Interviewer: The target is a MoaD family protein from Eubacteriales: MAIYVKFMSYLSNITGTSEYHIKNPCKTMEDVMEHLMDQFPDLREELFDEFGDIGYIYQIILNGRRILWPGEKEISVLPGDEILFLAFLGGG

The starting design is an antibody Fv: VH: QVQLQQSGGGSVKPGGSLKLSCSASGFQSLQAKFSWVRQTPEKRLEWVASMKILLPALYPDTVKGRFTISRDTVKNIVYLQMSSLRSEDTAMYYCVRTGLGGQYWGQGTTVTVSS VL: DVLLTQTPLSLPVSLGEQASISCRSSQSLLDSRGNNLLEWYLQKPGQSPKLLIYKASNRASGVPDRFSGSGSGTDFTLKISRVEAEDLGIYYCFQNVQVPYTFGGGTKLEIK

Folding the sequences together gives this model.
């Protein structure tokens, strides 16, 4: 089984897809993020602020649980896990 | 990598208006911070505006109500709308972008307010 | 408002000499996370200002390691271990902890 990644809202425009399946071995969220940043170069600049923290308008959800980035970068991942990237885009 | 190309400066009389433009090259994150900083003829640096998407823009009291920062997120052009201009607004105006990958400054645009 | 006082106003040096510039703040520059939100900039003649140091002590990308920042709270120092010709210009400190964000008055680094 693969790790299932979903990009919601504005982020799917950045990646060019709403879904992505990671078939490569990944043990941690850090492995996942490195893979995604290689696959989708613009995603790195969009998701992170100037300090490398997840931007204030974005969330990373692992199996329904919000994770902190980079604070929880070593959290384990398994084949079949679902990772969701959300954007909180309010009015202008 | 990122280049900020400024335009829109010039000379105006007190009470006049100008709109400065700052075009950012390449991909710019929605959450990039854009600022305007001015340098007076005496070489003092003064912050005049900052914005981040979905948050209220920030201004010092010296320009609040007279200056408005805005961004066209499709074109990645940042503006400074200046009105009710005063002689003390005479300066070189720089746009500044801060984000992952660093901080970038435009080349500067001169605004002169004199009778 | 946060006042940043830089000393000296003018700093004549010989090439290869160490230079030290002080920035003193009227209020603490610590944010709620414990970061000192103090930056150092260099403006070379005819150029836009360039970020050298952020969060008091972190060098910006591409800045040589002869530049170092130190200090906490209200007292901050920029040191240049061996001044080179490309280091000449006006140095500014800047705080972004409290609106209005403010710059120091500048320190001109020039050849003796």
């Amino acid at each position: 089984m693969a790790i299932y990644v979903k990009f919601m809202s504005y982020l799917s425009n950045i990646t060019g897809t709403s879904e992505y399946h990671i078939k490569n071995p990944c043990k941690t969220m850090e492995d996942v993020m490195e893979h995604l940043m290689d696959q989708f170069p613009d995603l790195r600049e969009e998701l992170f602020d100037e300090f490398g923290d997840i931007g204030y308008i974005y969330q990373i959800i692992l199996n329904g649980r919000r994770i902190l980035w980079p604070g929880e970068k070593e959290i384990s991942v398994l084949p079949g896990d679902e990772i969701l990237f959300l954007a909180f885009l309010g009015g202008g | 990598q990122v280049q900020l190309q400024q335009s829109g400066g010039g000379s105006v009389k007190p009470g006049g208006s100008l709109k400065l433009s700052c075009s950012a090259s390449g991909f710019q994150s929605l959450q990039a911070k854009f600022s305007w900083v001015r340098q007076t003829p005496e070489k003092r640096l003064e912050w005049v505006a900052s914005m981040k998407i979905l948050l209220p823009a920030l201004y010092p009291d010296t320009v609040k109500g007279r200056f408005t920062i805005s961004r066209d997120t499709v074109k990645n052009i940042v503006y400074l709308q200046m009105s009710s201009l005063r002689s003390e607004d005479t300066a070189m105006y720089y746009c500044v972008r801060t984000g992952l990958g660093g901080q970038y400054w435009g080349q500067g645009t001169t605004v002169t307010v004199s009778s | 408002d946060v006042l940043l006082t830089q000393t000296p106003l003018s700093l004549p040096v010989s090439l290869g000499e160490q230079a030290s510039i002080s920035c003193r703040s009227s209020q603490s520059l610590l944010d709620s996370r414990g970061n000192n939100l103090l930056e150092w900039y260099l403006q070379k003649p005819g150029q836009s200002p360039k970020l050298l140091i952020y969060k008091a002590s972190n060098r910006a990308s591409g800045v040589p390691d002869r530049f170092s920042g130190s200090g906490s709270g209200t007292d901050f120092t920029l040191k240049i271990s061996r001044v080179e010709a490309e280091d000449l210009g006006i140095y500014y400190c800047f705080q972004n902890v409290q609106v209005p964000y403010t710059f120091g008055g500048g320190t001109k680094l020039e050849i003796k």

How does it sit on the target?

Designer: Everything said here about structure and binding comes from computed predictions, not measurements. Numbering is sequential along each chain, with HC and LC marking the antibody's heavy and light chains.

HC Phe27, Ser29, Leu30 and Gln31 in CDR-H1 span a surface that includes target Tyr10, Glu46 and Tyr58. CDR-H2 covers target Tyr56, Ile57 and Leu89. HC Arg97 and LC Arg33 form salt bridges with target Glu45 and Asp53, respectively, and LC Lys55 rests against target Phe51.

Interviewer: What does HC I53N do?

Designer: It is expected to hurt. HC Ile53 hydrogen-bonds to target Tyr56 through its backbone, which asparagine could also do, so the hydrophobic side chain may matter. The mutant has no reliable pose to confirm that.

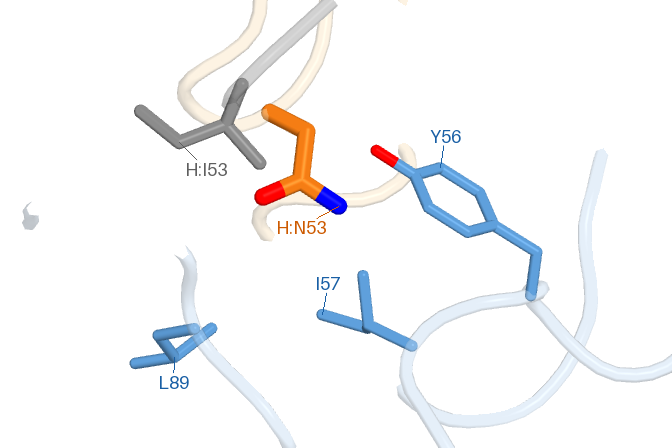
HC I53N near target Tyr56, Ile57 and Leu89, with the old side chain gray, the new one orange and target residues blue. Dashes in these pictures mark polar contacts in a single prediction; the text follows the consensus of the predictions, so the two can differ.

Interviewer: And HC S29A + L54I + G99R?

Designer: Predicted affinity is lower. Alanine lacks the hydroxyl of HC Ser29, which hydrogen-bonds to target Glu46, and isoleucine reshapes a side chain lying against target Ile57 and Leu89. HC Gly99 only grazes target Glu50. The new contacts are uncertain, and no single mutation can be blamed.

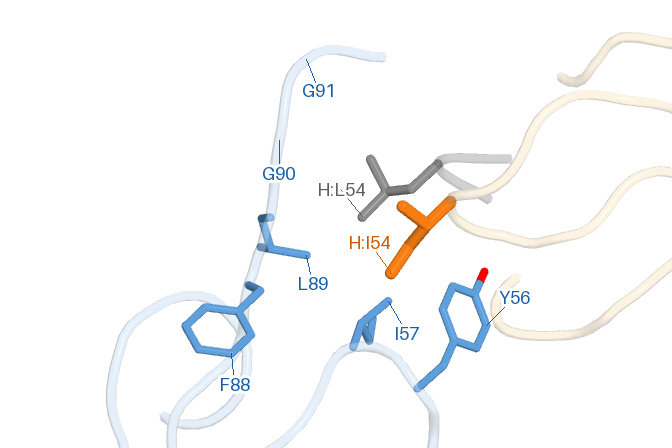
HC L54I, overlaid on the earlier pose, near target Ile57, Leu89 and Gly90.

Interviewer: How about HC I53A + L54F + G99L?

Designer: This mutant is predicted to bind worse. Shrinking one CDR-H2 side chain while enlarging its neighbor may spoil the fit around target Tyr56 and Leu89, though no dependable pose emerges.

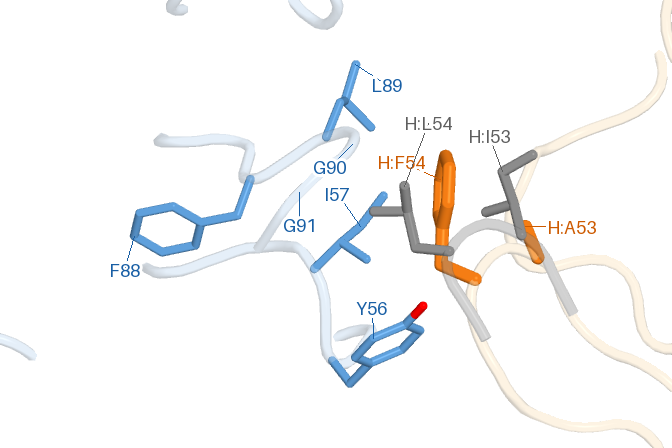
HC I53A + L54F near target Tyr56, Ile57 and Leu89.

Interviewer: What about HC F27E + S29R + LC Y54S?

Designer: The set is predicted to be deleterious. HC Phe27 lies against target Ile14, Asp42, Glu45 and Glu46, so glutamate plausibly sacrifices packing and meets repulsion. Framework LC Tyr54 has no lasting contact beforehand, and the mutant's placement is unresolved.

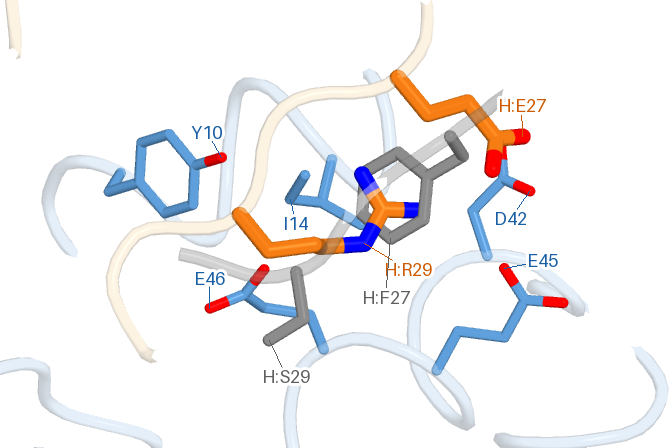
HC F27E + S29R near target Ile14, Asp42, Glu45 and Glu46.

Interviewer: And HC L30I + Q31M + G99R + G102N?

Designer: This is predicted to stabilize the complex and becomes the running best. HC Arg99 in CDR-H3 hydrogen-bonds to the backbone of target Glu45, Glu46 and Phe48, a role suited to arginine's reach and multiple donors. HC Met31 gives up glutamine's hydrogen bonds but lies along target Gly55 through Tyr58. HC Ile30 trades target Ile57 for Leu89, while HC Asn102 makes no stable contact. Arginine looks useful, but it also appears in an earlier losing mutant, so credit belongs to the combination.

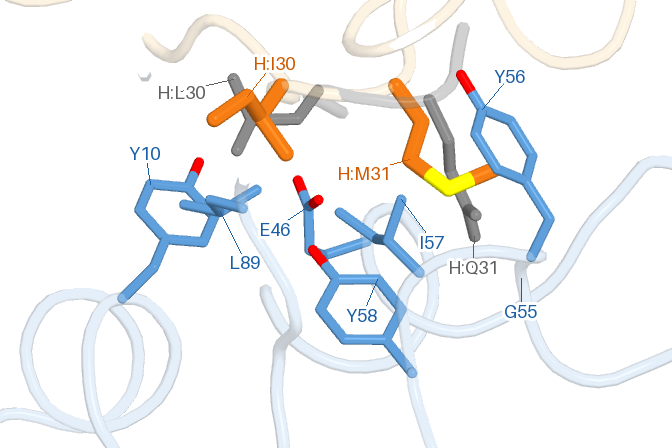
HC L30I + Q31M near target Tyr10, Glu46, Tyr56 and Tyr58.

Interviewer: On that background, what does HC S29D + I53F do?

Designer: Predicted affinity is much lower. Aspartate puts a negative charge where serine bonds to target Glu46, and phenylalanine may crowd target Tyr56 and Ile57. Both explanations are inferences, since the pose is uncertain.

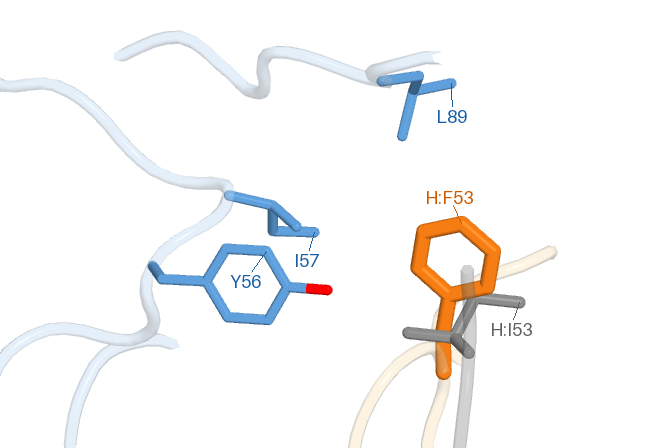
HC I53F near target Tyr56, Ile57 and Leu89.

Interviewer: How does HC I53V + L54Y + R97Y fare?

Designer: It is expected to hurt. HC Tyr54 adds hydrogen bonds to the backbone of target Leu89 and Gly90, while the shorter HC Val53 loses touch with target Ile57. HC position 97 has no steady contact in either design. The added bonds do not appear to offset whatever is lost.

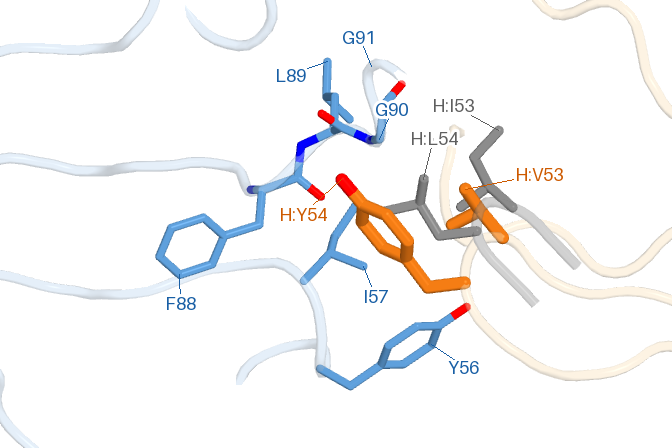
HC I53V + L54Y near target Tyr56, Ile57, Leu89 and Gly90.

Interviewer: And HC G101P alone?

Designer: It is predicted to be beneficial and is carried forward. Neither residue steadily touches the target, so proline may act by stiffening CDR-H3. Elsewhere, HC Phe27 gains contact with target Asp42, and HC Ile30 and Met31 make new contacts with target Glu46, while HC Leu100 loses target Glu45 and Asp49.

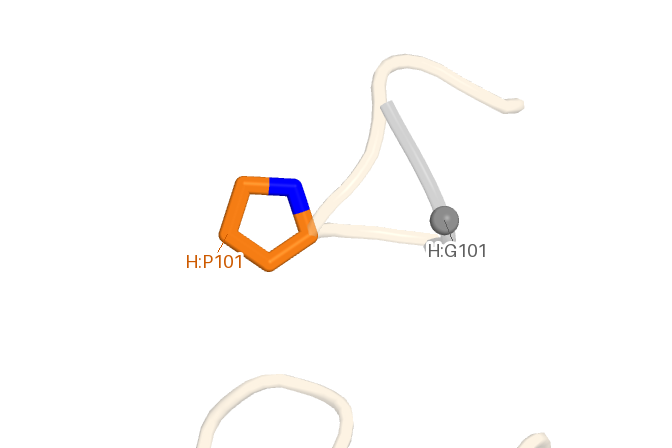
HC G101P, with no target residue close enough to be drawn.

Interviewer: What happens with HC M31R + L55M + LC R33Y?

Designer: The mutant is predicted to bind far worse. It puts a charge where HC Met31 meets target Tyr56, Ile57 and Tyr58, alters HC Leu55 beside that same Tyr56, and removes the LC Arg33 salt bridge. Without a trustworthy pose, their contributions remain unclear.

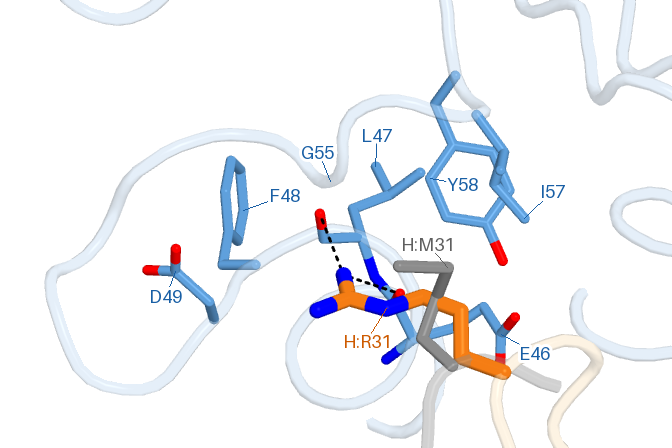
HC M31R near target Glu46, Gly55, Ile57 and Tyr58.

Interviewer: And HC F27I + L54V + L55F?

Designer: These are predicted to destabilize the complex greatly. HC Phe27 contacts target Ile14, Asp42 and Glu45, whereas isoleucine merely brushes Asp42. HC Val54 still reaches target Leu89, and HC Phe55 still meets target Tyr56, so the missing ring at HC 27 is the likeliest cause.

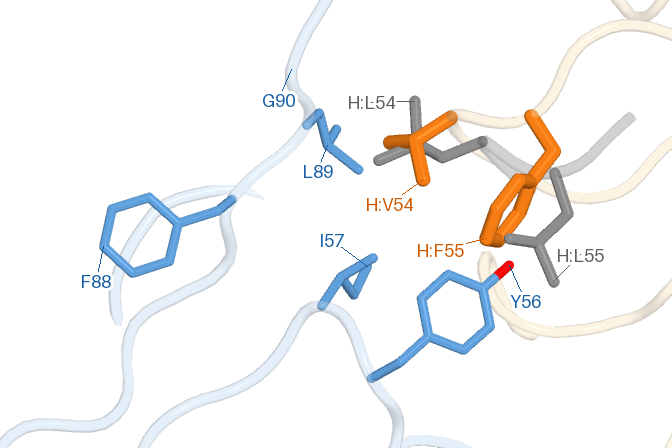
HC L54V + L55F near target Tyr56, Ile57 and Leu89.

Interviewer: What about HC L55Q + LC N35Y?

Designer: Predicted affinity is higher, making this the running best. Both positions keep their partners: target Tyr56 for HC Gln55, and target Phe51 for LC Tyr35. Tyrosine may offer that phenylalanine a broader aromatic surface. LC Lys55 also gains a hydrogen bond to the backbone of target Glu50.

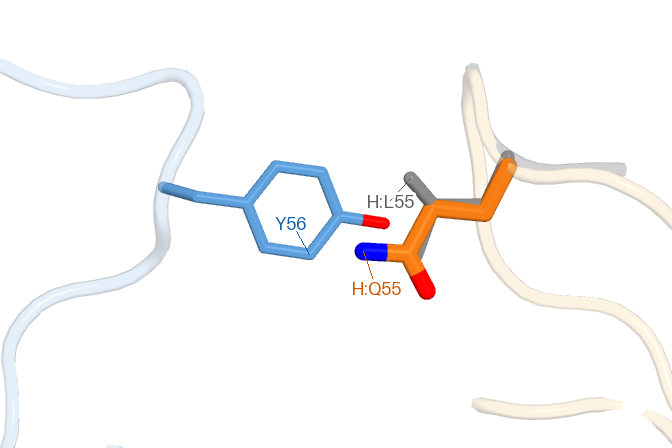
HC L55Q beside target Tyr56.

Interviewer: How about HC R99L + L100V + LC Y54F + K55N?

Designer: That is expected to hurt badly. Leucine cannot reproduce the side-chain hydrogen bonds of HC Arg99, and the other mutations all alter residues bordering target Glu50. Removing two positive charges beside this acidic stretch is plausibly costly, though the new arrangement is unresolved.

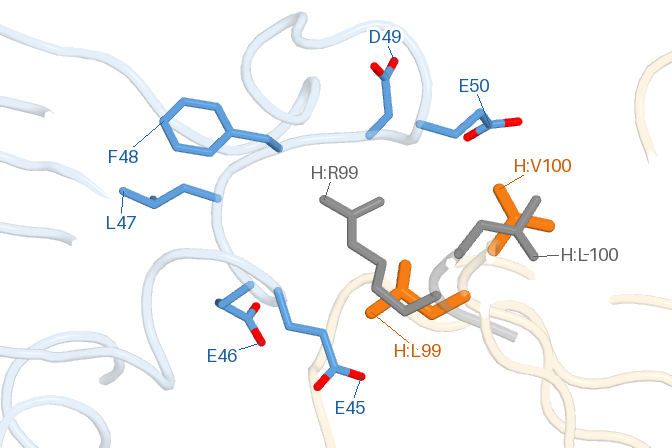
HC R99L + L100V near target Glu45 through Glu50.

Interviewer: What does LC R33Y do by itself?

Designer: It is predicted to be deleterious. This CDR-L1 arginine pairs with target Asp53 and leans on target Phe51, while tyrosine holds neither. New contacts elsewhere, including a salt bridge from LC Lys55 to target Glu50, apparently fail to compensate.

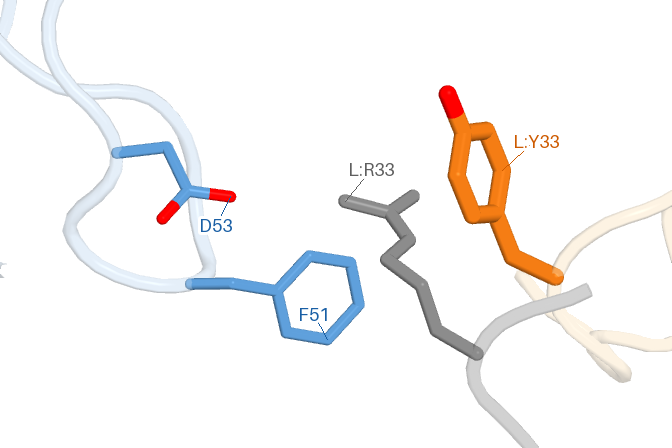
LC R33Y near target Phe51 and Asp53.

Interviewer: And HC I30L + Q55L + LC Y35N?

Designer: Restoring these starting residues gives lower predicted affinity. HC Leu30 adds contacts with target Ile57 and Leu89, the other two keep their partners, and LC Lys55 loses its packing against target Glu50. The contacts do not clearly explain the result.

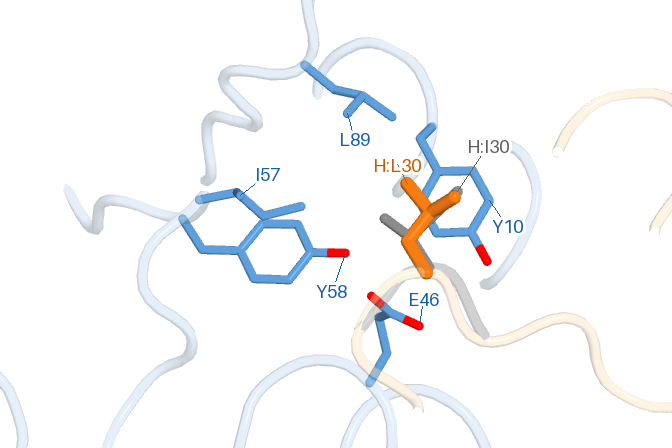
HC I30L near target Tyr10, Glu46, Ile57 and Leu89.

Interviewer: What about HC Q28W + F34Y + LC L37Q?

Designer: This mutant is predicted to bind better and becomes the running best. HC Trp28 only skims target Ile14 and Glu46, where glutamine has no lasting contact, and neither HC Tyr34 nor LC Gln37 engages the target. The benefit may be indirect: HC Ile53 now reaches target Leu89, HC Gln55 hydrogen-bonds to target Tyr56, and HC Asn102 meets target Glu45.

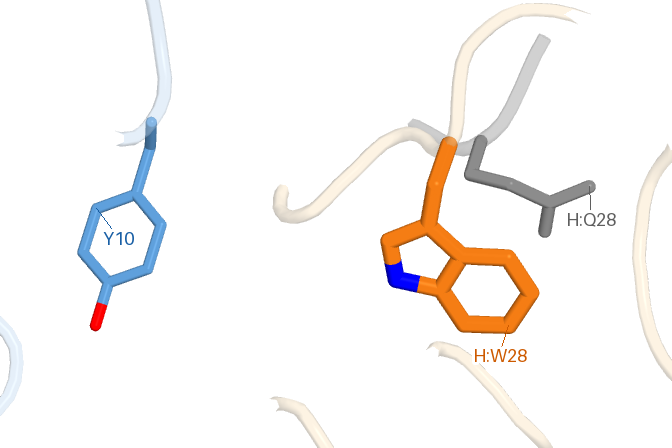
HC Q28W near target Tyr10.

Interviewer: And HC K52R?

Designer: It is predicted to be neutral, so lysine stays. Both side chains are positive, and both make only glancing contact with target Tyr56.

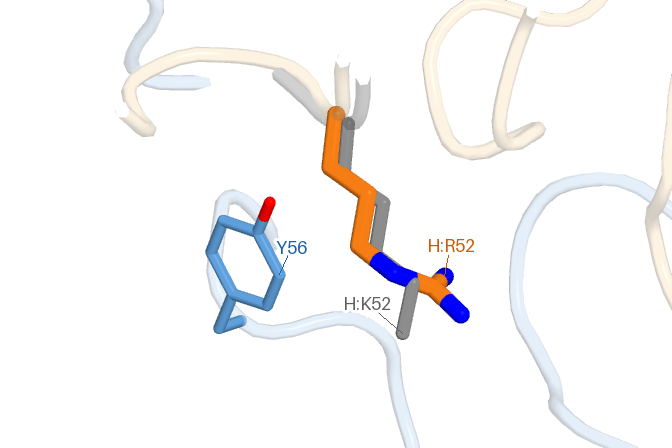
HC K52R near target Tyr56.

Interviewer: Which design is best overall?

Designer: The one carrying HC Q28W + L30I + Q31M + F34Y + L55Q + G99R + G101P + G102N + LC N35Y + L37Q, which is predicted to bind far better than the start: VH: QVQLQQSGGGSVKPGGSLKLSCSASGFWSIMAKYSWVRQTPEKRLEWVASMKILQPALYPDTVKGRFTISRDTVKNIVYLQMSSLRSEDTAMYYCVRTRLPNQYWGQGTTVTVSS VL: DVLLTQTPLSLPVSLGEQASISCRSSQSLLDSRGYNQLEWYLQKPGQSPKLLIYKASNRASGVPDRFSGSGSGTDFTLKISRVEAEDLGIYYCFQNVQVPYTFGGGTKLEIK

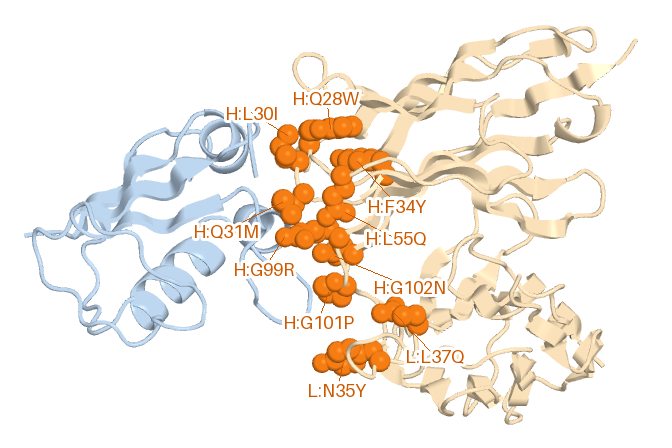
The final complex, with the target pale blue, the binder pale orange and side chains that differ from the start as orange spheres.

Interviewer: So what does this target want from a binder?

Designer: The predictions favor hydrogen-bond donors and positive charge along its acidic stretch: HC Ser29 at target Glu46, HC Arg97 at Glu45, HC Arg99 against the nearby backbone, and LC Lys55 at target Glu50. They also prefer arginine to tyrosine at LC 33, although its salt bridge is not among the final contacts.

For packing, they favor aromatic HC Phe27 against target Ile14 and LC Tyr35 against target Phe51. Hydrophobic HC Ile30, Met31, Ile53 and Leu54 cover target Tyr10, Tyr56 through Tyr58 and Leu89, supported by polar HC Gln55 and a proline at HC 101.

They disfavor asparagine at HC 53, as well as combinations that put acids at HC 27 or 29, remove the ring at HC 27, charge HC 31, reshape HC 53 and 54, or strip positive charge near the acidic stretch. Most of these preferences come from grouped mutations, so they are less certain for any one position.